The target is a bacteriocin immunity protein from Latilactobacillus.

Target sequence: MTNQEIAKENIHTLYNSLMAHPDKSNALLDITDVLSQVYLTLETAKNPEVLVNRLANYIYSVGFGKIHLNKSEEQLLIDLGAYGQRAGWNGVYRGDCTSKAEFFNYSDARKYARV

Starting minibinder sequence: SEEEKKREVLRRARRLERKLERYIEETKEEIKKSDKKEELKQALDIFEYILAKVQKLIRRLEKIDGYNSIQTAFVVHLRDEAPLFYNMFLEIIN

Predicted complex (target, then binder):
């Protein structure tokens, strides 16, 4: 499997694992919205490594102090961060890591935070 | 225990903070003497950005009780990120 195919599977696995959490906080659902969107768009992204870097940093920022990951979910997030670091200079330096809207088309209602 | 995990994450974050402060100092000194100032200013911006993230993480960890697995993943990410960009900095000056 390619590194991109592995990242796509890890996104899907993390999404499913989070959706199995018994409590569905707004922060968790914002994260799963973004995971779902990245899963659907990763193969057509101009720079998938940049997209996954933004995804990982979004999760770090939004999830901090609000959601708890089990050990397998923690490892999946670590692996996604590692994939995103392949973007190098362009990936790490860019973007506001808290903006949900940057993952969606301007007309997509999911771009709004559920808070 | 969660307190032990939190203390370890804080220790790693503070060690990383000191490393980034050294990288920033090195980059500022190199900017003074290099003809590659534009590239070095970009490296400086990146190191300062990472340092800000580490400092924010430290402040937030000091305010919350216990441990959060997101914090572990974030510290691992930042720990691996710093040498990646330090190597790119070294390529600029060599």
């Amino acid at each position: 499997m390619t590194n991109q195919e592995i990242a796509k599977e890890n996104i899907h696995t993390l999404y499913n694992s989070l959706m199995a959490h018994p409590d569905k906080s707004n922060a968790l659902l914002d994260i799963t919205d973004v995971l779902s969107q990245v899963y659907l768009t990763l193969e057509t992204a101009k720079n998938p490594e940049v997209l996954v870097n933004r995804l990982a940093n979004y999760i770090y920022s939004v999830g901090f102090g609000k959601i708890h990951l089990n050990k397998s979910e923690e490892q999946l997030l670590i692996d996604l961060g590692a994939y995103g670091q392949r973007a190098g200079w362009n990936g790490v330096y860019r973007g506001d890591c808290t903006s949900k809207a940057e993952f969606f088309n301007y007309s997509d209602a999911r771009k709004y935070a559920r808070v | 225990s969660e307190e032990e995990k939190k203390r370890e994450v804080l220790r790693r974050a503070r060690r990383l903070e000191r490393k980034l402060e050294r990288y920033i100092e090195e980059t500022k000194e190199e900017i003074k003497k290099s003809d590659k100032k534009e590239e070095l200013k970009q490296a400086l911006d990146i190191f300062e950005y990472i340092l800000a993230k580490v400092q924010k993480l430290i402040r937030r960890l000091e305010k919350i009780d216990g441990y959060n697995s997101i914090q572990t993943a974030f510290v691992v990410h930042l720990r691996d990120e710093a040498p990646l960009f330090y190597n790119m900095f070294l390529e600029i000056i060599n």

Every structure and effect reported here is a computed prediction, not a measurement.

## Candidate 1: position 60

The starting design is the first template, and the substitution is R to F at position 60, in binder helix 2, where the arginine rests against target F64. In this variant, the binder's predicted hold on the target is weaker. No reliable bound arrangement emerges, so the cause is uncertain, though a rigid ring may fit less easily here than a flexible chain. The template keeps R60.

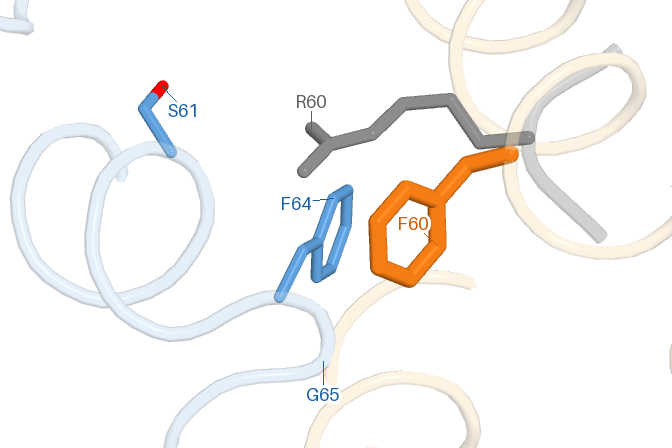
R to F at position 60 near target S61, F64 and G65, with the old side chain gray, the new one orange and target residues blue. The close-ups each come from a single predicted structure, whose polar contacts are dashed; a bond that most other predictions lack is treated as absent in the text.

## Candidate 2: positions 53, 81 and 88

This candidate combines K to N at position 53, E to H at position 81 and M to I at position 88. In helix 2, K53 grazes target N57; in helix 3, E81 brushes target Q85 and V92, and M88 lies against target W89. Predicted affinity is far lower than the template's. The binder cannot be placed with confidence, and no single substitution can be blamed. None is kept.

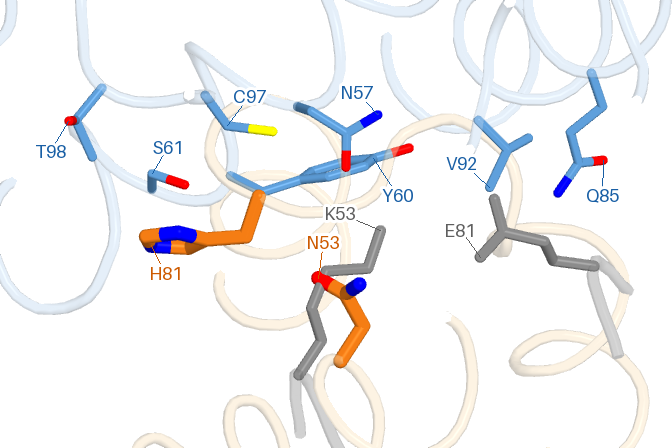
E to H at position 81 and K to N at position 53, overlaid on the template's pose near target N57, Q85 and V92.

## Candidate 3: position 77

The substitution is H to Y at position 77, in helix 3. The histidine hydrogen-bonds to target Y60 and Q85 and sits against target G81. The variant's predicted affinity sinks far below that of the template, which stays. Its placement is unresolved, but tyrosine is plausibly too long to lie so close to the target helix and reproduce histidine's hydrogen bonds.

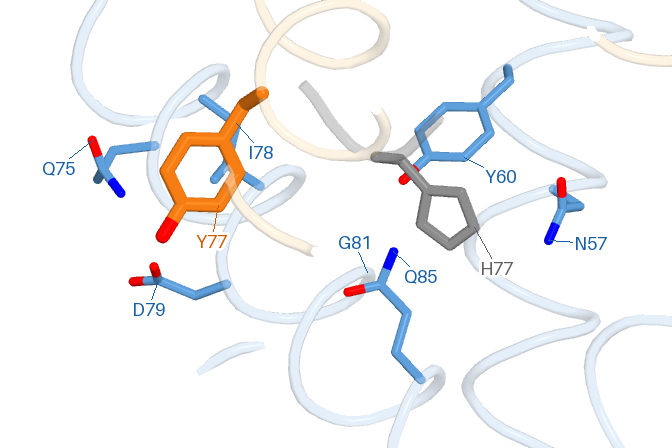
H to Y at position 77, overlaid on the template's pose near target Y60, G81 and Q85.

## Candidate 4: position 60

R to M at position 60 replaces the arginine lying against target F64. Computed affinity is roughly maintained, and the template stands. Methionine still meets F64, while binder L84 and I92 lose touch with target Q85 and W89, respectively. Read alongside candidate 1, this suggests that a flexible, unbranched chain matters more here than a positive charge.

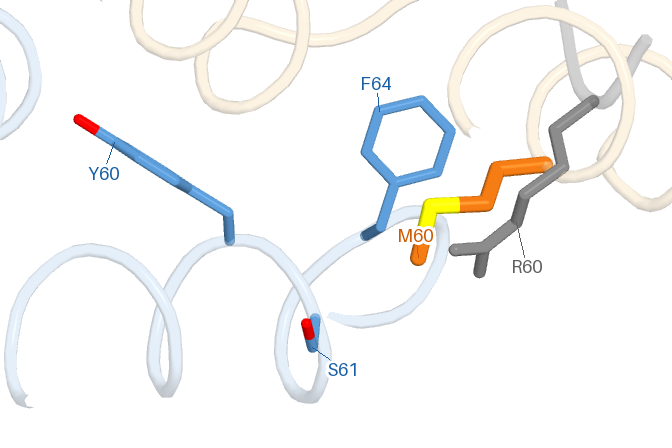
R to M at position 60, with target Y60, S61 and F64.

## Candidate 5: positions 49, 69 and 74

Here Y to S at position 49 joins S to T at position 69 and F to H at position 74. In helix 2, Y49 skims target G95. In helix 3, S69 contacts target L69 and E74, and F74 leans on target Y60. Together they make little difference to predicted binding and are not carried forward.

Binder S49 hydrogen-bonds to the backbone of target R94, T69 preserves a bond to the backbone of target L69, and H74 still meets target Y60. Binder D45 and K56 gain salt bridges to target R94 and D96, while binder H77 loses a hydrogen bond to target Q85. Gains and losses may cancel.

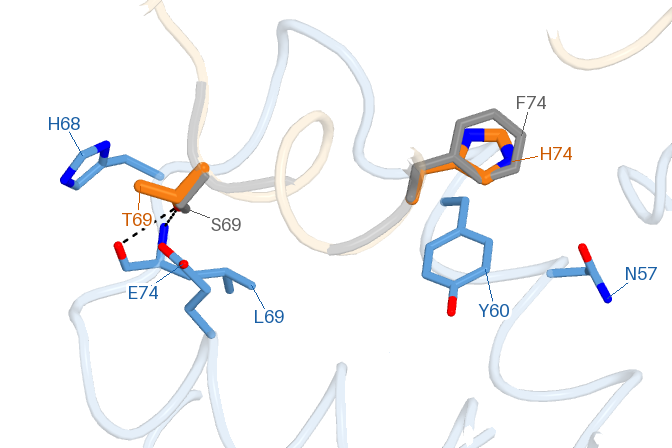
S to T at position 69 and F to H at position 74, with target Y60, L69 and E74.

## Candidate 6: positions 74, 85 and 92

Helix 3 receives F to L at position 74, F to Y at position 85 and I to E at position 92. Binder F74 touches target Y60, F85 covers target G88, W89 and V92, and I92 meets target W89. Taken together, the substitutions appear to disfavor binding in the prediction and are dropped. There is no dependable pose to inspect. Added polarity beside W89 could be responsible, as could the loss of the ring at position 74.

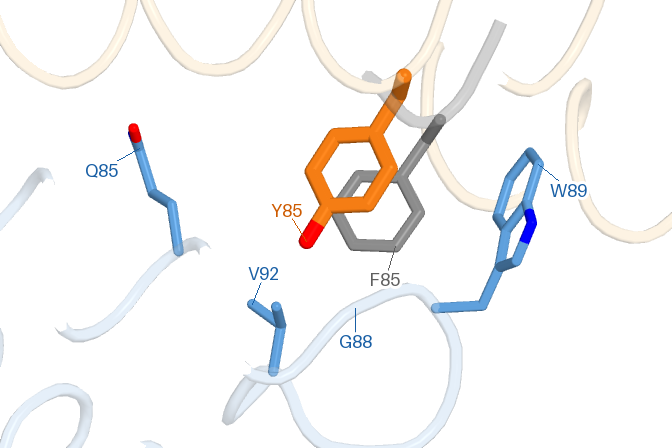
F to Y at position 85, with target Q85, G88, W89 and V92.

## Candidate 7: position 73

A to L at position 73 enlarges a small helix 3 residue that touches target L77. The binder's modelled hold on the target is stronger, and this candidate becomes the template. Leucine reaches target Y60, E74 and I78, probably filling space that alanine leaves empty. Elsewhere, binder Y49 settles against target V92 and Y93 and bonds to the latter's backbone, while binder S69 releases target L69 and E74, so the benefit may not be purely local.

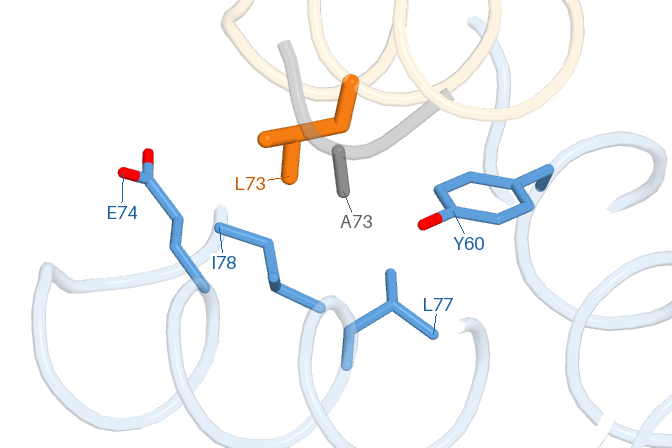
A to L at position 73, with target Y60, E74, L77 and I78.

## Candidate 8: positions 42, 49 and 70

The substitutions are Q to I at position 42, Y to K at position 49 and I to H at position 70. In helix 2, Q42 grazes target W89 and Y49 lies along target V92, Y93 and R94. Early in helix 3, I70 nestles among target Y60, G63, I67 and L69. Against the template, predicted affinity is far lower, and the set is discarded.

Binder I42 only brushes target R94, and K49 retains R94 alone. H70 trades target I67 and L69 for F64 and a bond to the Y60 backbone, while binder N68 and H77 also lose contacts. A polar ring in isoleucine's hydrophobic niche is a plausible cause, though it is not isolated.

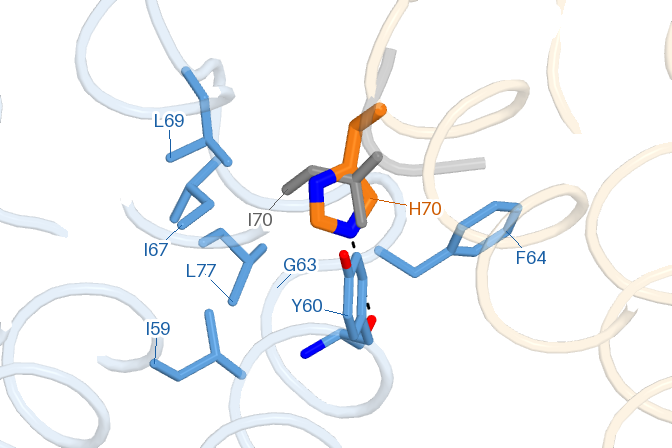
I to H at position 70, with target Y60, G63, F64, I67 and L69.

## Candidate 9: position 68

N to E at position 68 alters the loop before helix 3, where asparagine hydrogen-bonds to the backbone of target I67 and touches target H68. Affinity is expected to fall far below the template's, so N68 stays. The variant has no trustworthy pose. Asparagine's amide can donate a hydrogen bond and glutamate's carboxylate cannot, which may explain the loss.

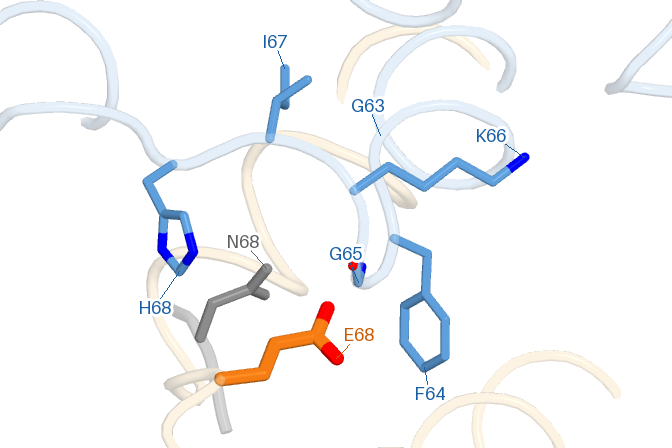
N to E at position 68, overlaid on the template's pose near target K66, I67 and H68.

## Candidate 10: position 89

F to M at position 89 changes a helix 3 residue that scarcely reaches target W89. Predicted affinity holds about steady, and the template is unchanged. Methionine makes the same glancing contact, suggesting that this position contributes little to the interface with either side chain.

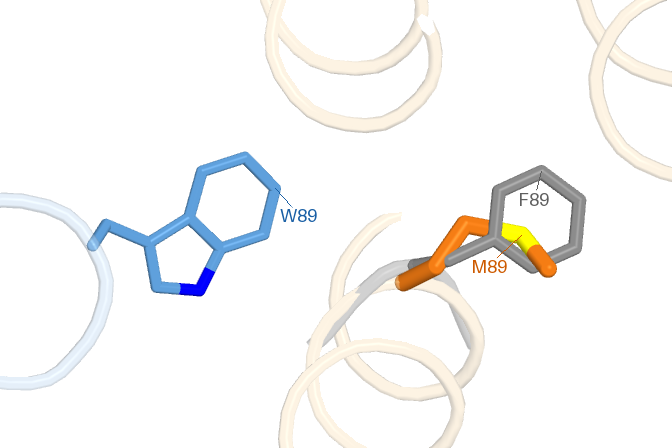
F to M at binder position 89, with target W89.

## Candidate 11: position 74

F to I at position 74 removes a ring that now lies against both Y60 and F64 of the target. This makes predicted binding much weaker, and F74 stays. The new contacts cannot be assigned reliably. Both this candidate and the leucine combination decline, whereas the histidine combination holds level, so a flat ring may be what suits these target aromatics.

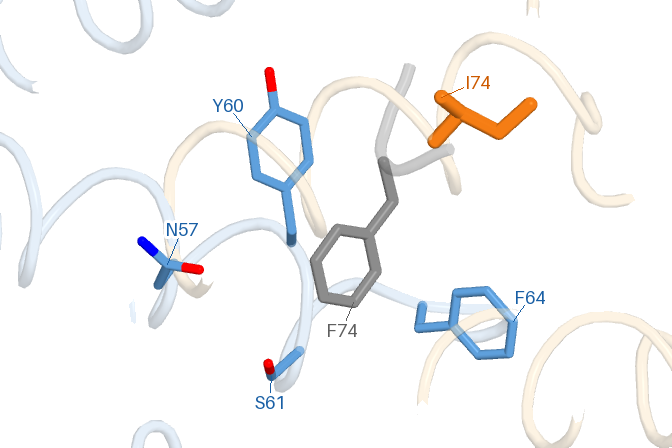
F to I at position 74, overlaid on the template's pose near target Y60 and F64.

## Candidate 12: positions 49, 76 and 88

This candidate carries Y to I at position 49, V to R at position 76 and M to L at position 88. Binder Y49 follows the target loop from V92 to R94 and bonds to its backbone at Y93, V76 in helix 3 has no persistent partner, and M88 meets target W89. As a group, the substitutions appear to favor modelled binding, and all enter the template.

Binder I49 retains target V92 and R94, R76 skims target I78, and L88 stays on target W89. Binder K53 shifts its hydrogen bond from target N57 to the Y93 backbone, and binder I92 leaves W89. K53 may thus take over tyrosine's polar role, but credit cannot be divided among the substitutions.

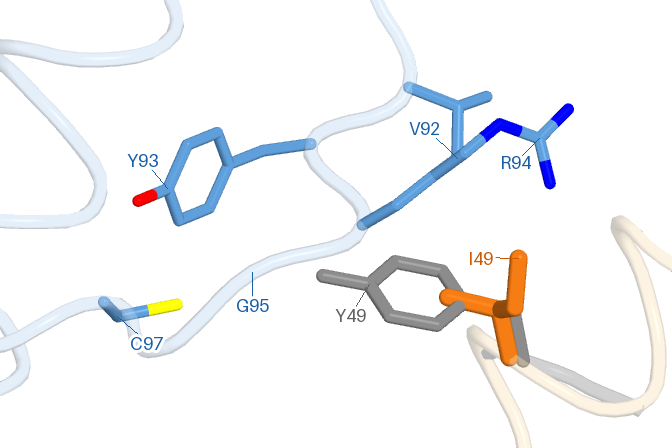
Y to I at position 49, with target V92, Y93 and R94.

## Candidate 13: position 68

N to E at position 68 is applied to the updated template, where asparagine still bonds to the backbone of target I67. The binder's predicted grip is again much weaker, with no well-defined pose, and the substitution is dropped. The repeat suggests a local requirement that the changes elsewhere do not relieve.

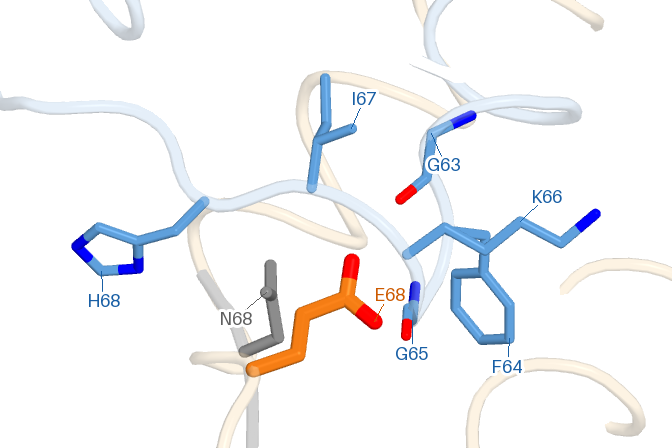
N to E at position 68, overlaid on the updated template's pose near target K66, I67 and H68.

## Candidate 14: position 68

N to L at position 68 swaps the amide bonded to target I67 for a nonpolar group of similar size. Computed affinity is far lower than that of the template, which is retained. Leucine finds no lasting partner. Binder Y67 moves against target K66, I67 and H68, but binder S69 loses a hydrogen bond to target E74 and binder L73 leaves target Y60. Since charged and nonpolar replacements both fare badly, asparagine's hydrogen bond probably anchors this loop.

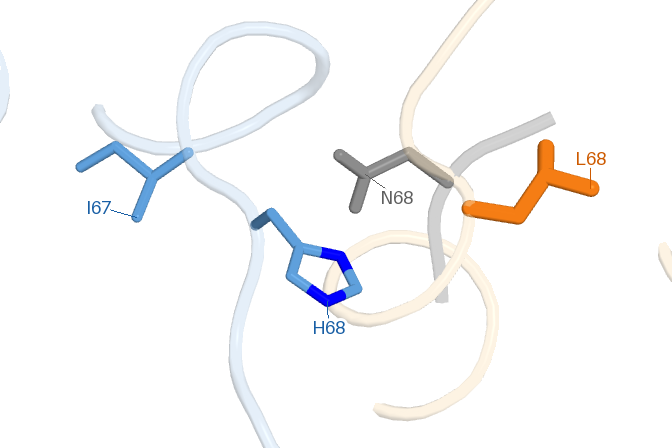
N to L at position 68, with target I67 and H68.

## Candidate 15: position 42

Q to R at position 42 adds a charge where glutamine rests on target W89. Predicted affinity stays about level with the template, which keeps Q42. Arginine lies against the same tryptophan, so either long polar chain seems able to supply this contact.

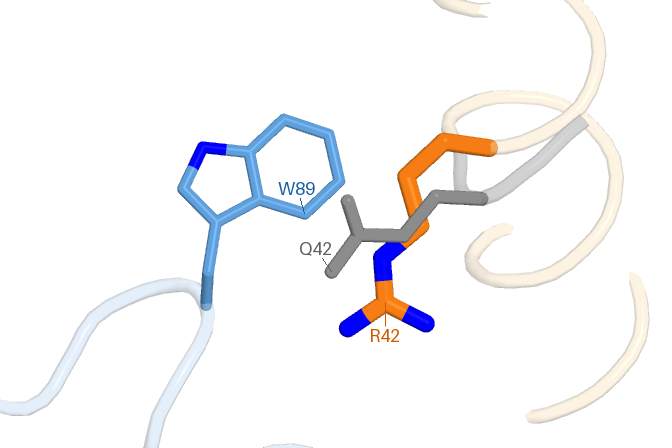
Q to R at position 42, with target W89.

## Candidate 16: positions 42, 53 and 61

Helix 2 receives Q to Y at position 42, K to H at position 53 and L to W at position 61. The old residues respectively touch target W89, bond to the backbone of target Y93 and lean on target F64. Modelled affinity worsens sharply, and the template stands. Each new residue keeps its predecessor's interaction, so the contacts do not explain the decline.

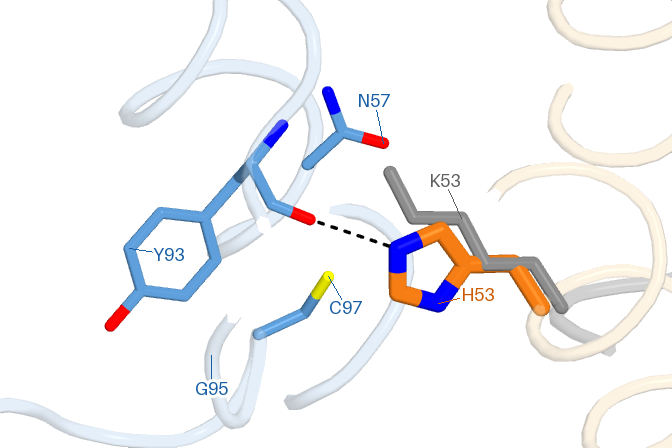
K to H at position 53, with target N57, Y93, G95 and C97.

## Candidate 17: positions 45, 70 and 74

D to N at position 45 accompanies I to Q at position 70 and F to M at position 74. In helix 2, D45 forms a salt bridge with target R94. Binder I70 sits among target Y60, G63, I67 and L69, and F74 spans target Y60 and F64. The combination makes predicted binding far weaker and is set aside.

Binder N45 disengages, Q70 keeps only target L69, and M74 keeps only target Y60. Binder K53 and N68 lose their bonds to the target backbone, and binder I64 leaves target G65. Lost charge pairing and poorer hydrophobic packing may both contribute.

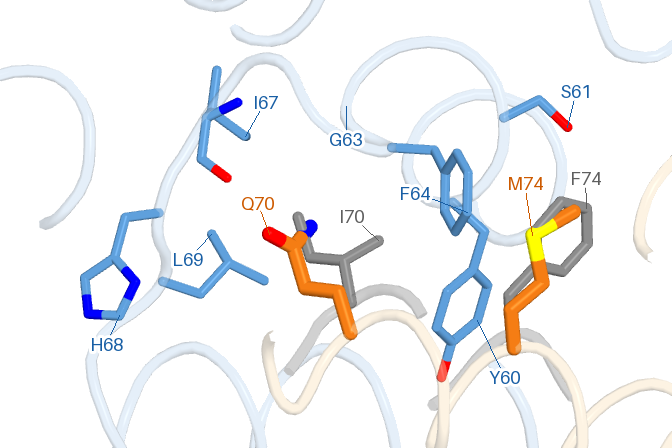
I to Q at position 70 and F to M at position 74, with target Y60, F64, I67 and L69.

## Candidate 18: position 85

F to L at position 85 trims the helix 3 side chain covering target G88, W89 and V92. Taken on its own, it appears to favor predicted binding, and it joins the template. Leucine keeps the same partners, while binder I50 reaches target V92, binder L88 reaches target G88, and binder E81 hydrogen-bonds to target N53. The smaller side chain probably lets its neighbors settle closer.

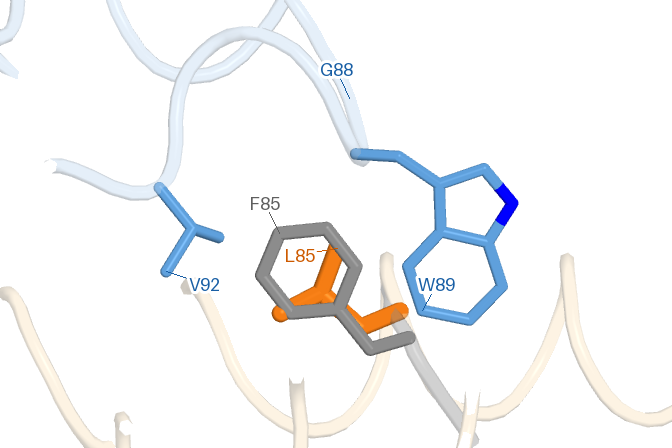
F to L at position 85, with target G88, W89 and V92.

## The best design and what the target wants

Candidate 18 ranks highest, with predicted binding far stronger than the starting design's. It carries Y to I at position 49, A to L at position 73, V to R at position 76, F to L at position 85 and M to L at position 88.

Final sequence: SEEEKKREVLRRARRLERKLERYIEETKEEIKKSDKKEELKQALDIFEIILAKVQKLIRRLEKIDGYNSIQTLFVRHLRDEAPLLYNLFLEIIN

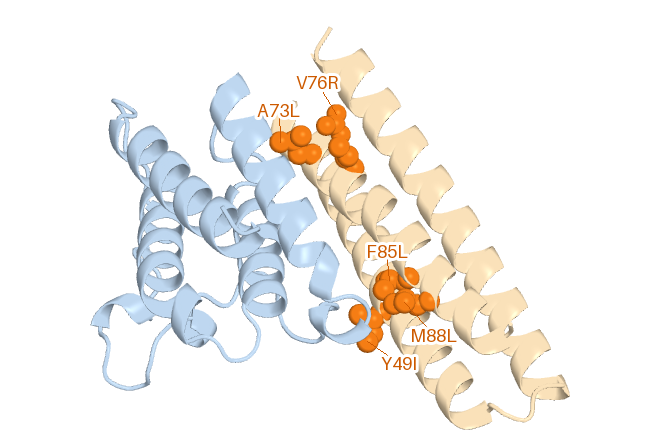
The final complex, with the target pale blue, the binder pale orange and side chains that differ from the start as orange spheres.

Around target Y60 and the loop that follows it, the predictions favor asparagine at binder position 68 to bond to the backbone, leucine over alanine at 73, an aromatic ring at 74 and histidine at 77. Single substitutions support each of these choices. Hydrophobic isoleucine at 70 also looks important, though that evidence comes from combinations. Beside target F64, binder position 60 accepts flexible arginine or methionine.

Around target W89, V92 and R94, the predictions favor medium-sized aliphatic side chains: leucine at binder position 85 and, less certainly, isoleucine at 49 and leucine at 88. Binder D45 and K53 supply polar links to this target loop, although neither is tested alone. Binder positions 42 and 89 show some latitude, accepting arginine and methionine respectively.

The predictions disfavor phenylalanine at binder position 60, glutamate or leucine at 68, isoleucine at 74 and tyrosine at 77. They also suggest caution with polar residues at 70 and with adding several rings to helix 2 at once.